Biochemist: The target is the KH-like domain of the GTPase Der from Actinobacillus pleuropneumoniae serotype 3: QKTSTSMLTRILRMAADEHQPPLVNGRRVKLKYAHPGGYNPPIIVIHGNQVEKLADSYKRYLSNYFRKSLKIIGSPIRIQFQEGN

The starting minibinder is: SEEIKEKFIRVMKKLLSKMREILKEYGYSDEIADAFEEVFEEGVKENTVFDAATMFKIFLKMMKVGKKEYGLDEEVSDLLMEVYLEAEDEFKQ

The two are predicted to dock like this:
């Protein structure tokens, strides 16, 4: 599977466009970009503001969206969230 | 291959030129763009694999230098990220 920052960021943006993240403490969460973090298992690192406080249901939505978009079947994918740049 | 390295360098130089113009538009001196070119040149010397992962690694180092040494703010950094994403797509094509 070839992944790259631009590919993962495009997927992230499509996911957010389909279902915008909910507010966290009355403030908008910003999903900035995503990049590969490692392999075996695949790790996707998502950067943004207030991303570590996202509801678990939204984090699960993102994980499922990436799994579907990358056509990963039968193996784990790990998503890590990082505040800021 | 040497063809891939040449493309990598061509795309990165184009990216550096675009970032210099954005930085100038937002009031930054040529010093930060010059520092980015130094990071690029060091990155080419330090690496033997020239792929998208290497391109992003070098770009992240530029952003770290810009933030820590030159006060690059988040809004401009986000704009530079957009230009970077376009460069990565160009390289992969």
């Amino acid at each position: 599977q070839k992944t790259s920052t631009s590919m993962l960021t495009r997927i992230l943006r499509m996911a957010a466009d389909e279902h915008q993240p909910p507010l966290v403490n009355g403030r908008r969460v910003k999903l900035k970009y995503a990049h590969p973090g490692g392999y075996n298992p695949p790790i996707i690192v998502i950067h943004g503001n207030q991303v570590e406080k996202l509801a678990d249901s939204y984090k699960r939505y993102l994980s499922n969206y990436f799994r579907k978009s990358l056509k990963i079947i039968g193996s784990p994918i790990r998503i890590q969230f990082q505040e800021g740049n | 291959s040497e063809e891939i390295k040449e493309k990598f360098i061509r795309v990165m130089k184009k990216l550096l030129s675009k970032m210099r113009e954005i930085l100038k538009e937002y009031g930054y001196s040529d010093e930060i763009a010059d520092a980015f070119e130094e990071v690029f040149e060091e990155g080419v010397k330090e690496n033997t694999v020239f792929d998208a992962a290497t391109m992003f690694k070098i770009f992240l180092k530029m952003m770290k230098v810009g933030k820590k040494e030159y006060g690059l703010d988040e809004e401009v950094s986000d704009l530079l990220m957009e230009v970077y994403l376009e460069a990565e797509d160009e390289f992969k094509q």

Structural biologist: Every structure and outcome here comes from prediction, not laboratory measurement.

Biochemist: True or false: the binder replacement F56→L strengthens binding.

Structural biologist: False; predicted binding gets far weaker. F56, on binder helix 3, rests against target T5 and H35, whereas the leucine variant has no reliable placement. The smaller side chain probably cannot cover the same surface.

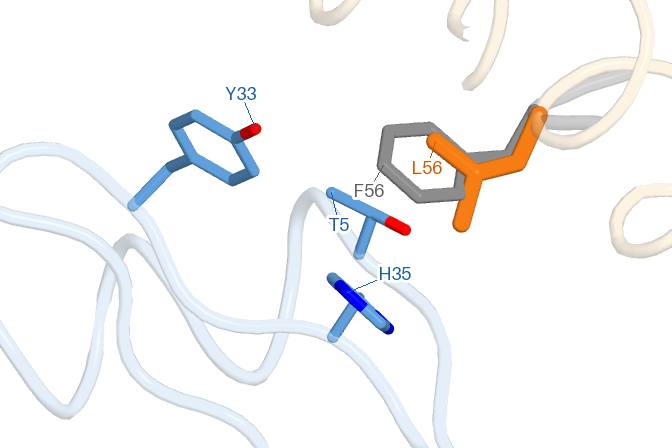
F56→L, with the old side chain gray, the new one orange, and target T5, Y33 and H35 blue. Here and below, any dashes link polar atoms that lie close in one sampled model; the discussion ignores those that don't recur across predictions.

Biochemist: Is my colleague right that E82→Y binds more poorly than the starting design?

Structural biologist: Yes, far more poorly in the prediction. E82, on helix 4, forms a salt bridge with target R13. Tyrosine is bulkier and uncharged, which may be why no convincing complex emerges.

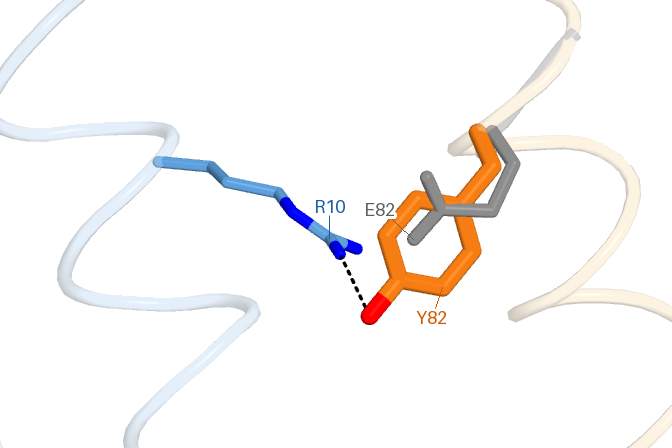
E82→Y and target R10, with the old binder superimposed on the new pose.

Biochemist: Evaluate the effect of D89→K on affinity.

Structural biologist: Predicted affinity drops sharply. D89, on helix 4, hydrogen-bonds to target S6 and pairs with target R10. Lysine leaves the docking uncertain, plausibly because its positive charge repels that arginine.

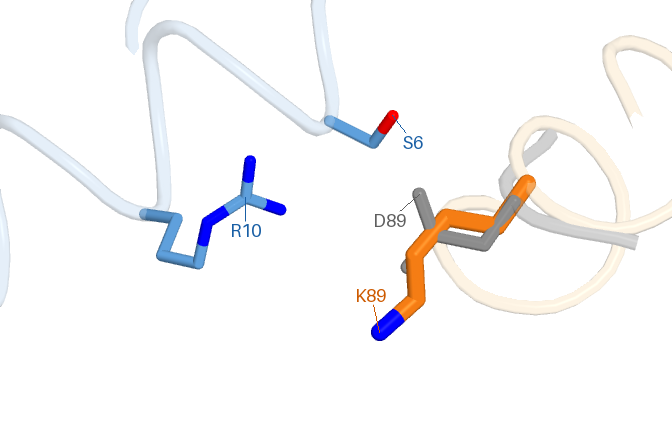
D89→K with target S6 and R10.

Biochemist: True or false: L85→Q improves binding.

Structural biologist: False; modelled binding is much weaker. L85, on helix 4, nestles against target T5, S6 and T9, while glutamine gives no dependable pose. Those polar target residues also offer carbon surfaces, which seem to suit a hydrophobic partner.

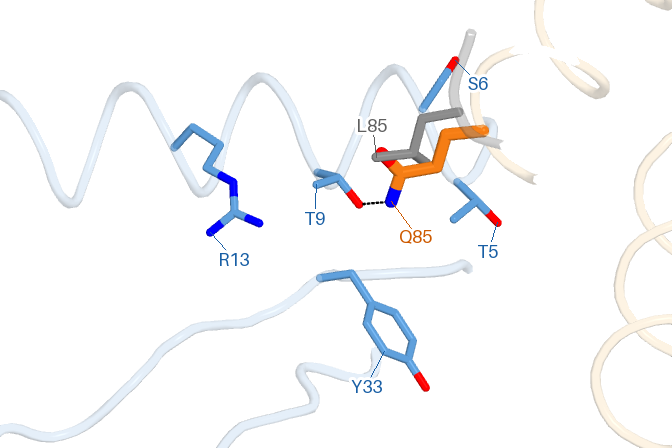
L85→Q with target T5, S6, T9, R13 and Y33.

Biochemist: Does combining M63→L, M81→I and D89→E weaken binding, as my colleague thinks?

Structural biologist: No, predicted binding is stronger, and this becomes the best design so far. Position 63, on helix 3, has no steady target contact before or after. On helix 4, I81 lies against target Y33 as methionine did. The longer E89 keeps the bonds to target S6 and R10 and adds packing against S6.

Binder S77 and D78 gain hydrogen bonds to target N85, while D78 loses its salt bridge to target K30. No single replacement can take the credit.

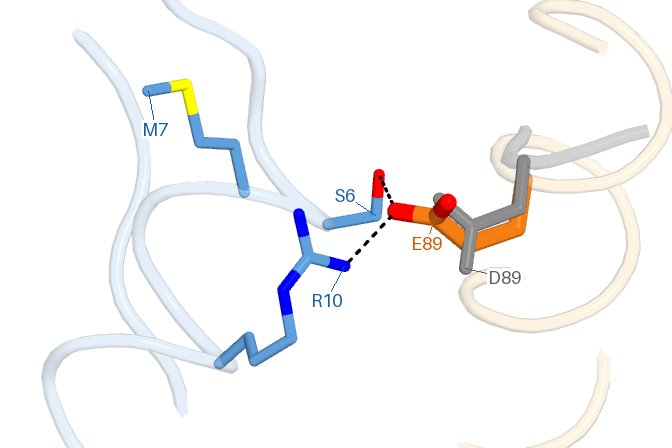
D89→E with target S6, M7 and R10.

Biochemist: On that new background, evaluate F56→H, D78→H and E88→T together.

Structural biologist: Computed affinity falls steeply. Beforehand, F56 meets target T5 and H35, D78 bonds to target K32 and N85, and E88, on helix 4, hydrogen-bonds to target S4, S6 and the backbone of T5 and S6. The variant cannot be placed confidently, and the blame cannot be divided.

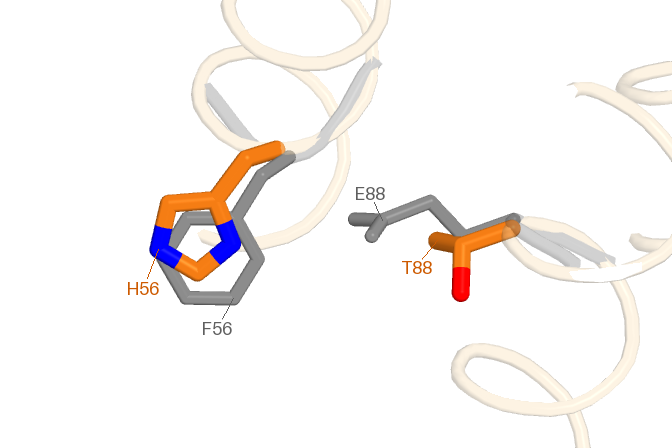
E88→T and F56→H, with the old binder overlaid on the new pose.

Biochemist: True or false: F56→V strengthens binding.

Structural biologist: False; binding is predicted to be far weaker. Valine still touches target T5 but loses H35, presumably for lack of reach. New packing of binder A53 on target Y39, and binder L60 on target Y33 and H35, does not compensate.

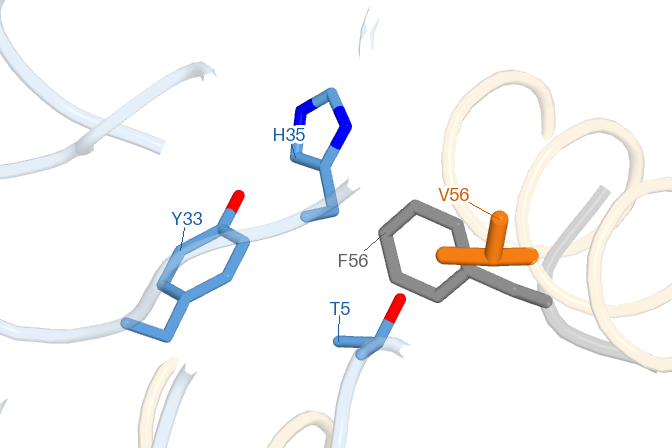
F56→V with target T5, Y33 and H35.

Biochemist: My colleague expects poorer binding from E74→T, D78→E and I81→N together. Do you agree?

Structural biologist: Yes, predicted binding is far poorer. In the best design so far, these helix 4 positions engage target K32, Y33, N49 and N85, but the variant has no trustworthy pose. Removing a charge, lengthening an acid or putting a polar group against the tyrosine could each contribute.

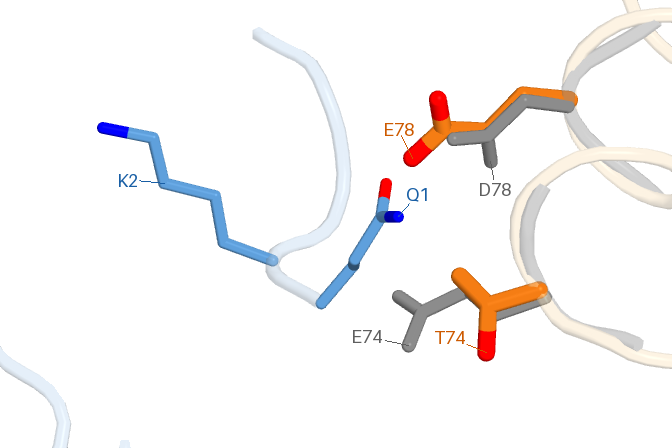
E74→T and D78→E with target Q1 and K2, the old binder overlaid on the new pose.

Biochemist: How do I81→L, E89→W and K92→L together affect affinity?

Structural biologist: There is no discernible predicted effect, so they are not kept. L81 still meets target Y33. W89 trades polar bonds for packing on target S6, M7 and R10. L92, on helix 4, only grazes target S4 and S6, losing lysine's hydrogen bonds but also its like charge near R10. Binder E74, S77 and Y84 lose contacts too, so gains and losses may cancel.

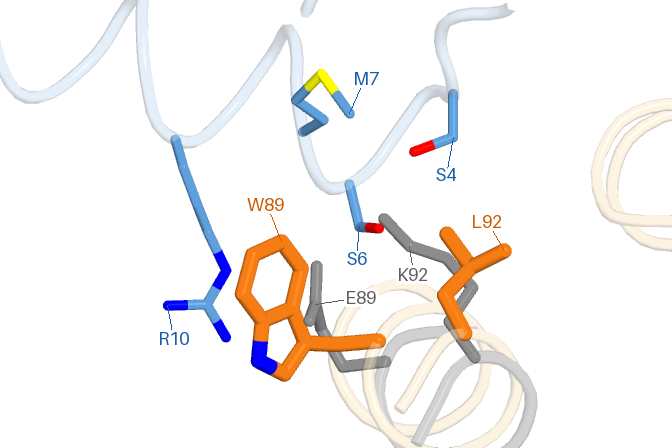
E89→W and K92→L with target S4, S6, M7 and R10.

Biochemist: True or false: L60→R strengthens binding.

Structural biologist: True, predicted binding improves, and R60 is carried forward. Leucine at this helix 3 position makes no steady target contact. Arginine, a long hydrogen-bond donor, reaches the backbone of target N85, and binder F56 gains packing against target Y33. Both changes plausibly help.

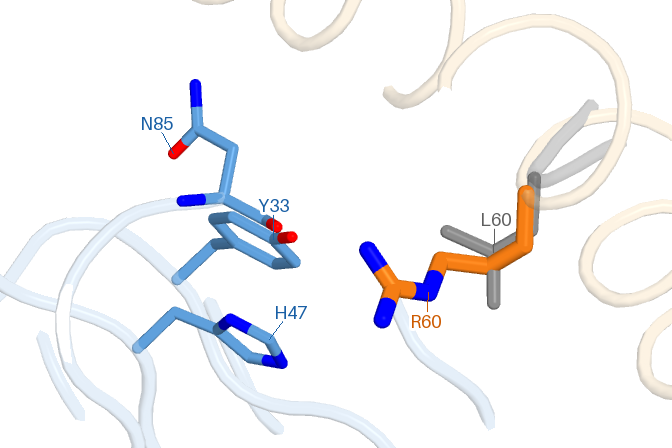
L60→R with target Y33, H47 and N85.

Biochemist: Is my colleague right that D78→L, E88→Y and E89→S together weaken binding?

Structural biologist: Yes, predicted binding is much weaker. This trial removes acids that engage target K32, R10 and the S4 to S6 stretch, and no reliable complex remains. Lost charge pairing and hydrogen bonding are likely causes, though no replacement is isolated.

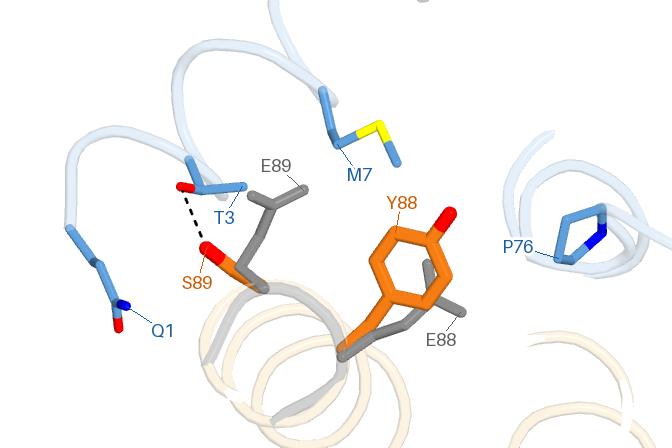
E88→Y and E89→S with target Q1, T3, M7 and P76, the old binder overlaid on the new pose.

Biochemist: Evaluate D78→S alone.

Structural biologist: Modelled affinity decreases. Serine hydrogen-bonds to target K32 and N85 but lacks aspartate's salt bridge and packing with K32, suggesting that the charge matters. Binder E74 also shifts its hydrogen bonding from target N49 to N85, and binder R60 lets go of N85.

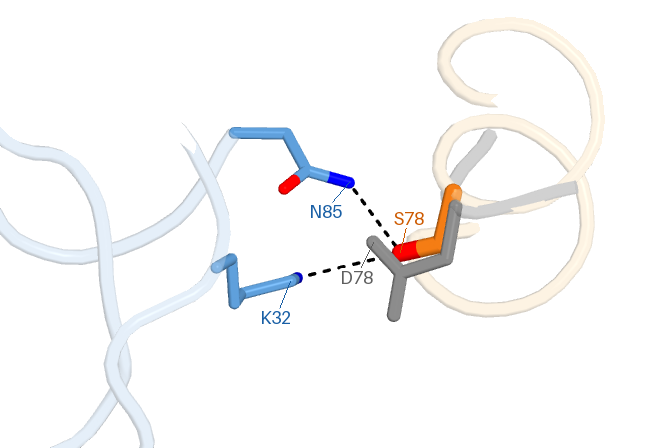
D78→S with target K32 and N85.

Biochemist: True or false: I81→W improves binding.

Structural biologist: False; predicted binding weakens. Tryptophan keeps target Y33 and exchanges target N85 for T5. Although new hydrogen bonds form elsewhere, binder F56, R60 and E74 lose their respective contacts with target Y33, N85 and N49. The large ring may crowd its neighbours.

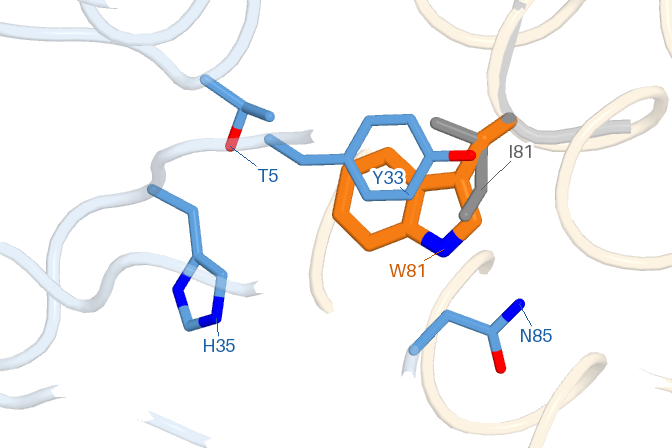
I81→W with target T5, Y33, H35 and N85.

Biochemist: My colleague thinks a variant with K24→R, E82→D and K92→L binds more poorly. Your opinion?

Structural biologist: No, computed binding is comparable, and the best design so far stands. Position 24, on helix 1, makes no lasting target contact, and D82 preserves the salt bridge to target R13. L92 gives up hydrogen bonds to target S4 and S6, and binder E89 loses its own to S6. New contacts from binder R60 to target H47 and binder E74 to target K32 may offset that.

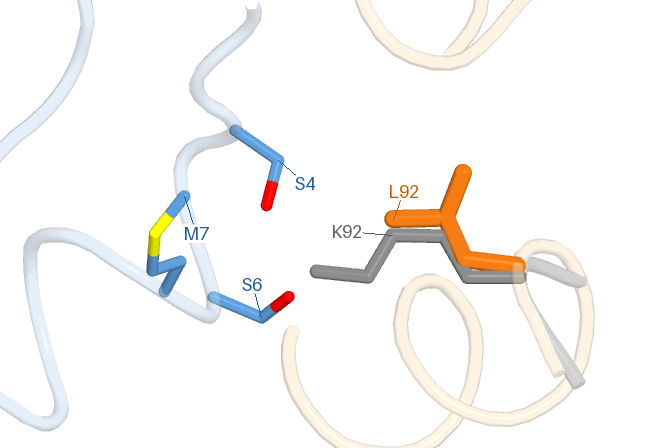
K92→L with target S4, S6 and M7.

Biochemist: Evaluate E31→D, E74→D and E82→D together.

Structural biologist: Predicted affinity decreases. Position 31, on helix 2, has no steady target contact. D74 retains target K32 and N49, and D82 retains target R13, but binder R60, S77 and D78 lose their hydrogen bonds to target N85, which now touches binder L63. Shorter acids may shift the binder, though the responsible replacement is unclear.

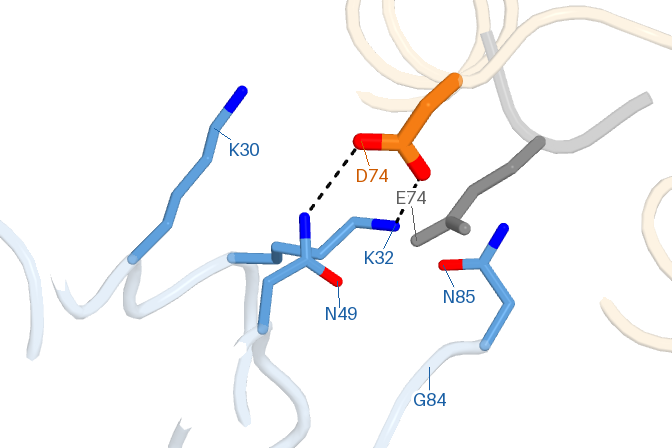
E74→D with target K30, K32, N49, G84 and N85.

Biochemist: True or false: E31→K strengthens binding.

Structural biologist: True, predicted binding improves slightly, and K31 is kept. Neither side chain consistently touches the target, so the contacts do not explain the gain.

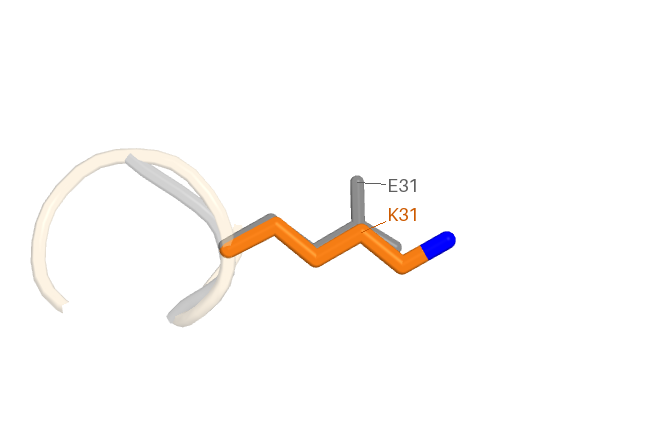
E31→K, with no target residue near enough to draw.

Biochemist: Does E88→Q bind more poorly, as my colleague believes?

Structural biologist: Yes, far more poorly in the prediction. E88 hydrogen-bonds to target S4, S6 and the backbone of T5 and S6, where a helix begins. Glutamine is similar in size yet gives no dependable pose, suggesting that the exposed backbone NH groups there favor a negative charge.

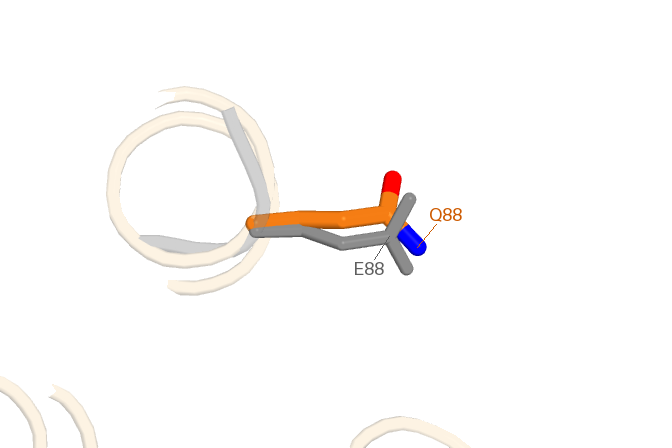
E88→Q, with the old binder superimposed on the new pose.

Biochemist: True or false: F56→L strengthens binding in the best design so far.

Structural biologist: False; predicted binding is again far weaker. Phenylalanine spans target T5, Y33 and H35, while leucine reaches only H35. Binder S77 and D78 also lose their polar bonds, despite new contacts from binder L63 and E74. The ring's breadth appears important on both backgrounds.

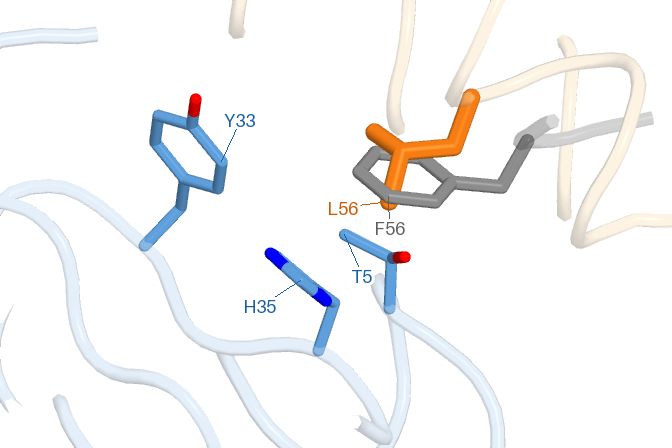
F56→L with target T5, Y33 and H35.

Biochemist: Which design is best overall?

Structural biologist: The one carrying E31→K, L60→R, M63→L, M81→I and D89→E. It is predicted to bind far better than the start, with a confidently modelled interface: SEEIKEKFIRVMKKLLSKMREILKEYGYSDKIADAFEEVFEEGVKENTVFDAATMFKIFRKMLKVGKKEYGLDEEVSDLLIEVYLEAEEEFKQ

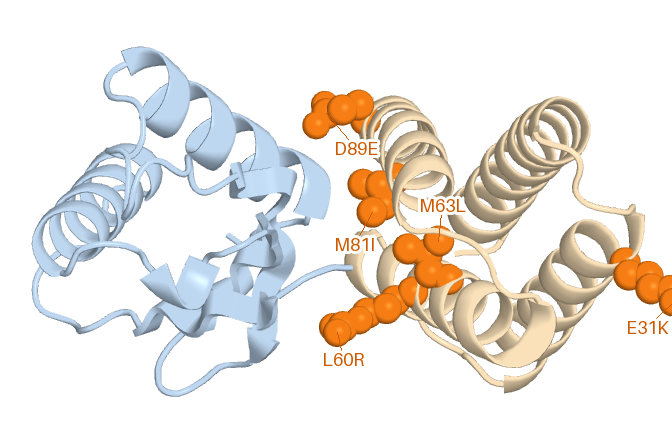
The final complex, with the target pale blue, the binder pale orange and side chains that differ from the start as orange spheres.

Biochemist: What does this target want from a binder?

Structural biologist: The predictions favor a hydrophobic centre flanked by acids. In the centre, binder F56 spreads its ring over target T5, Y33 and H35, L85 covers target T5, S6 and T9, and a medium-sized nonpolar residue at 81 meets target Y33. Among the binder's acids, E88 caps the start of the target helix, E74 and D78 pair with target K32, E82 with target R13, and E89 with target R10. Arginine at binder position 60 is favored too, although its bond to target N85 is not a steady feature of the final model.

The predictions disfavor shrinking binder F56, putting tryptophan at 81 or glutamine at 85, neutralizing 78, 82 or 88, and placing a positive charge at 89. Aspartate at 82, tryptophan at 89 and leucine at 92 appear tolerable, but that evidence comes only from combined replacements.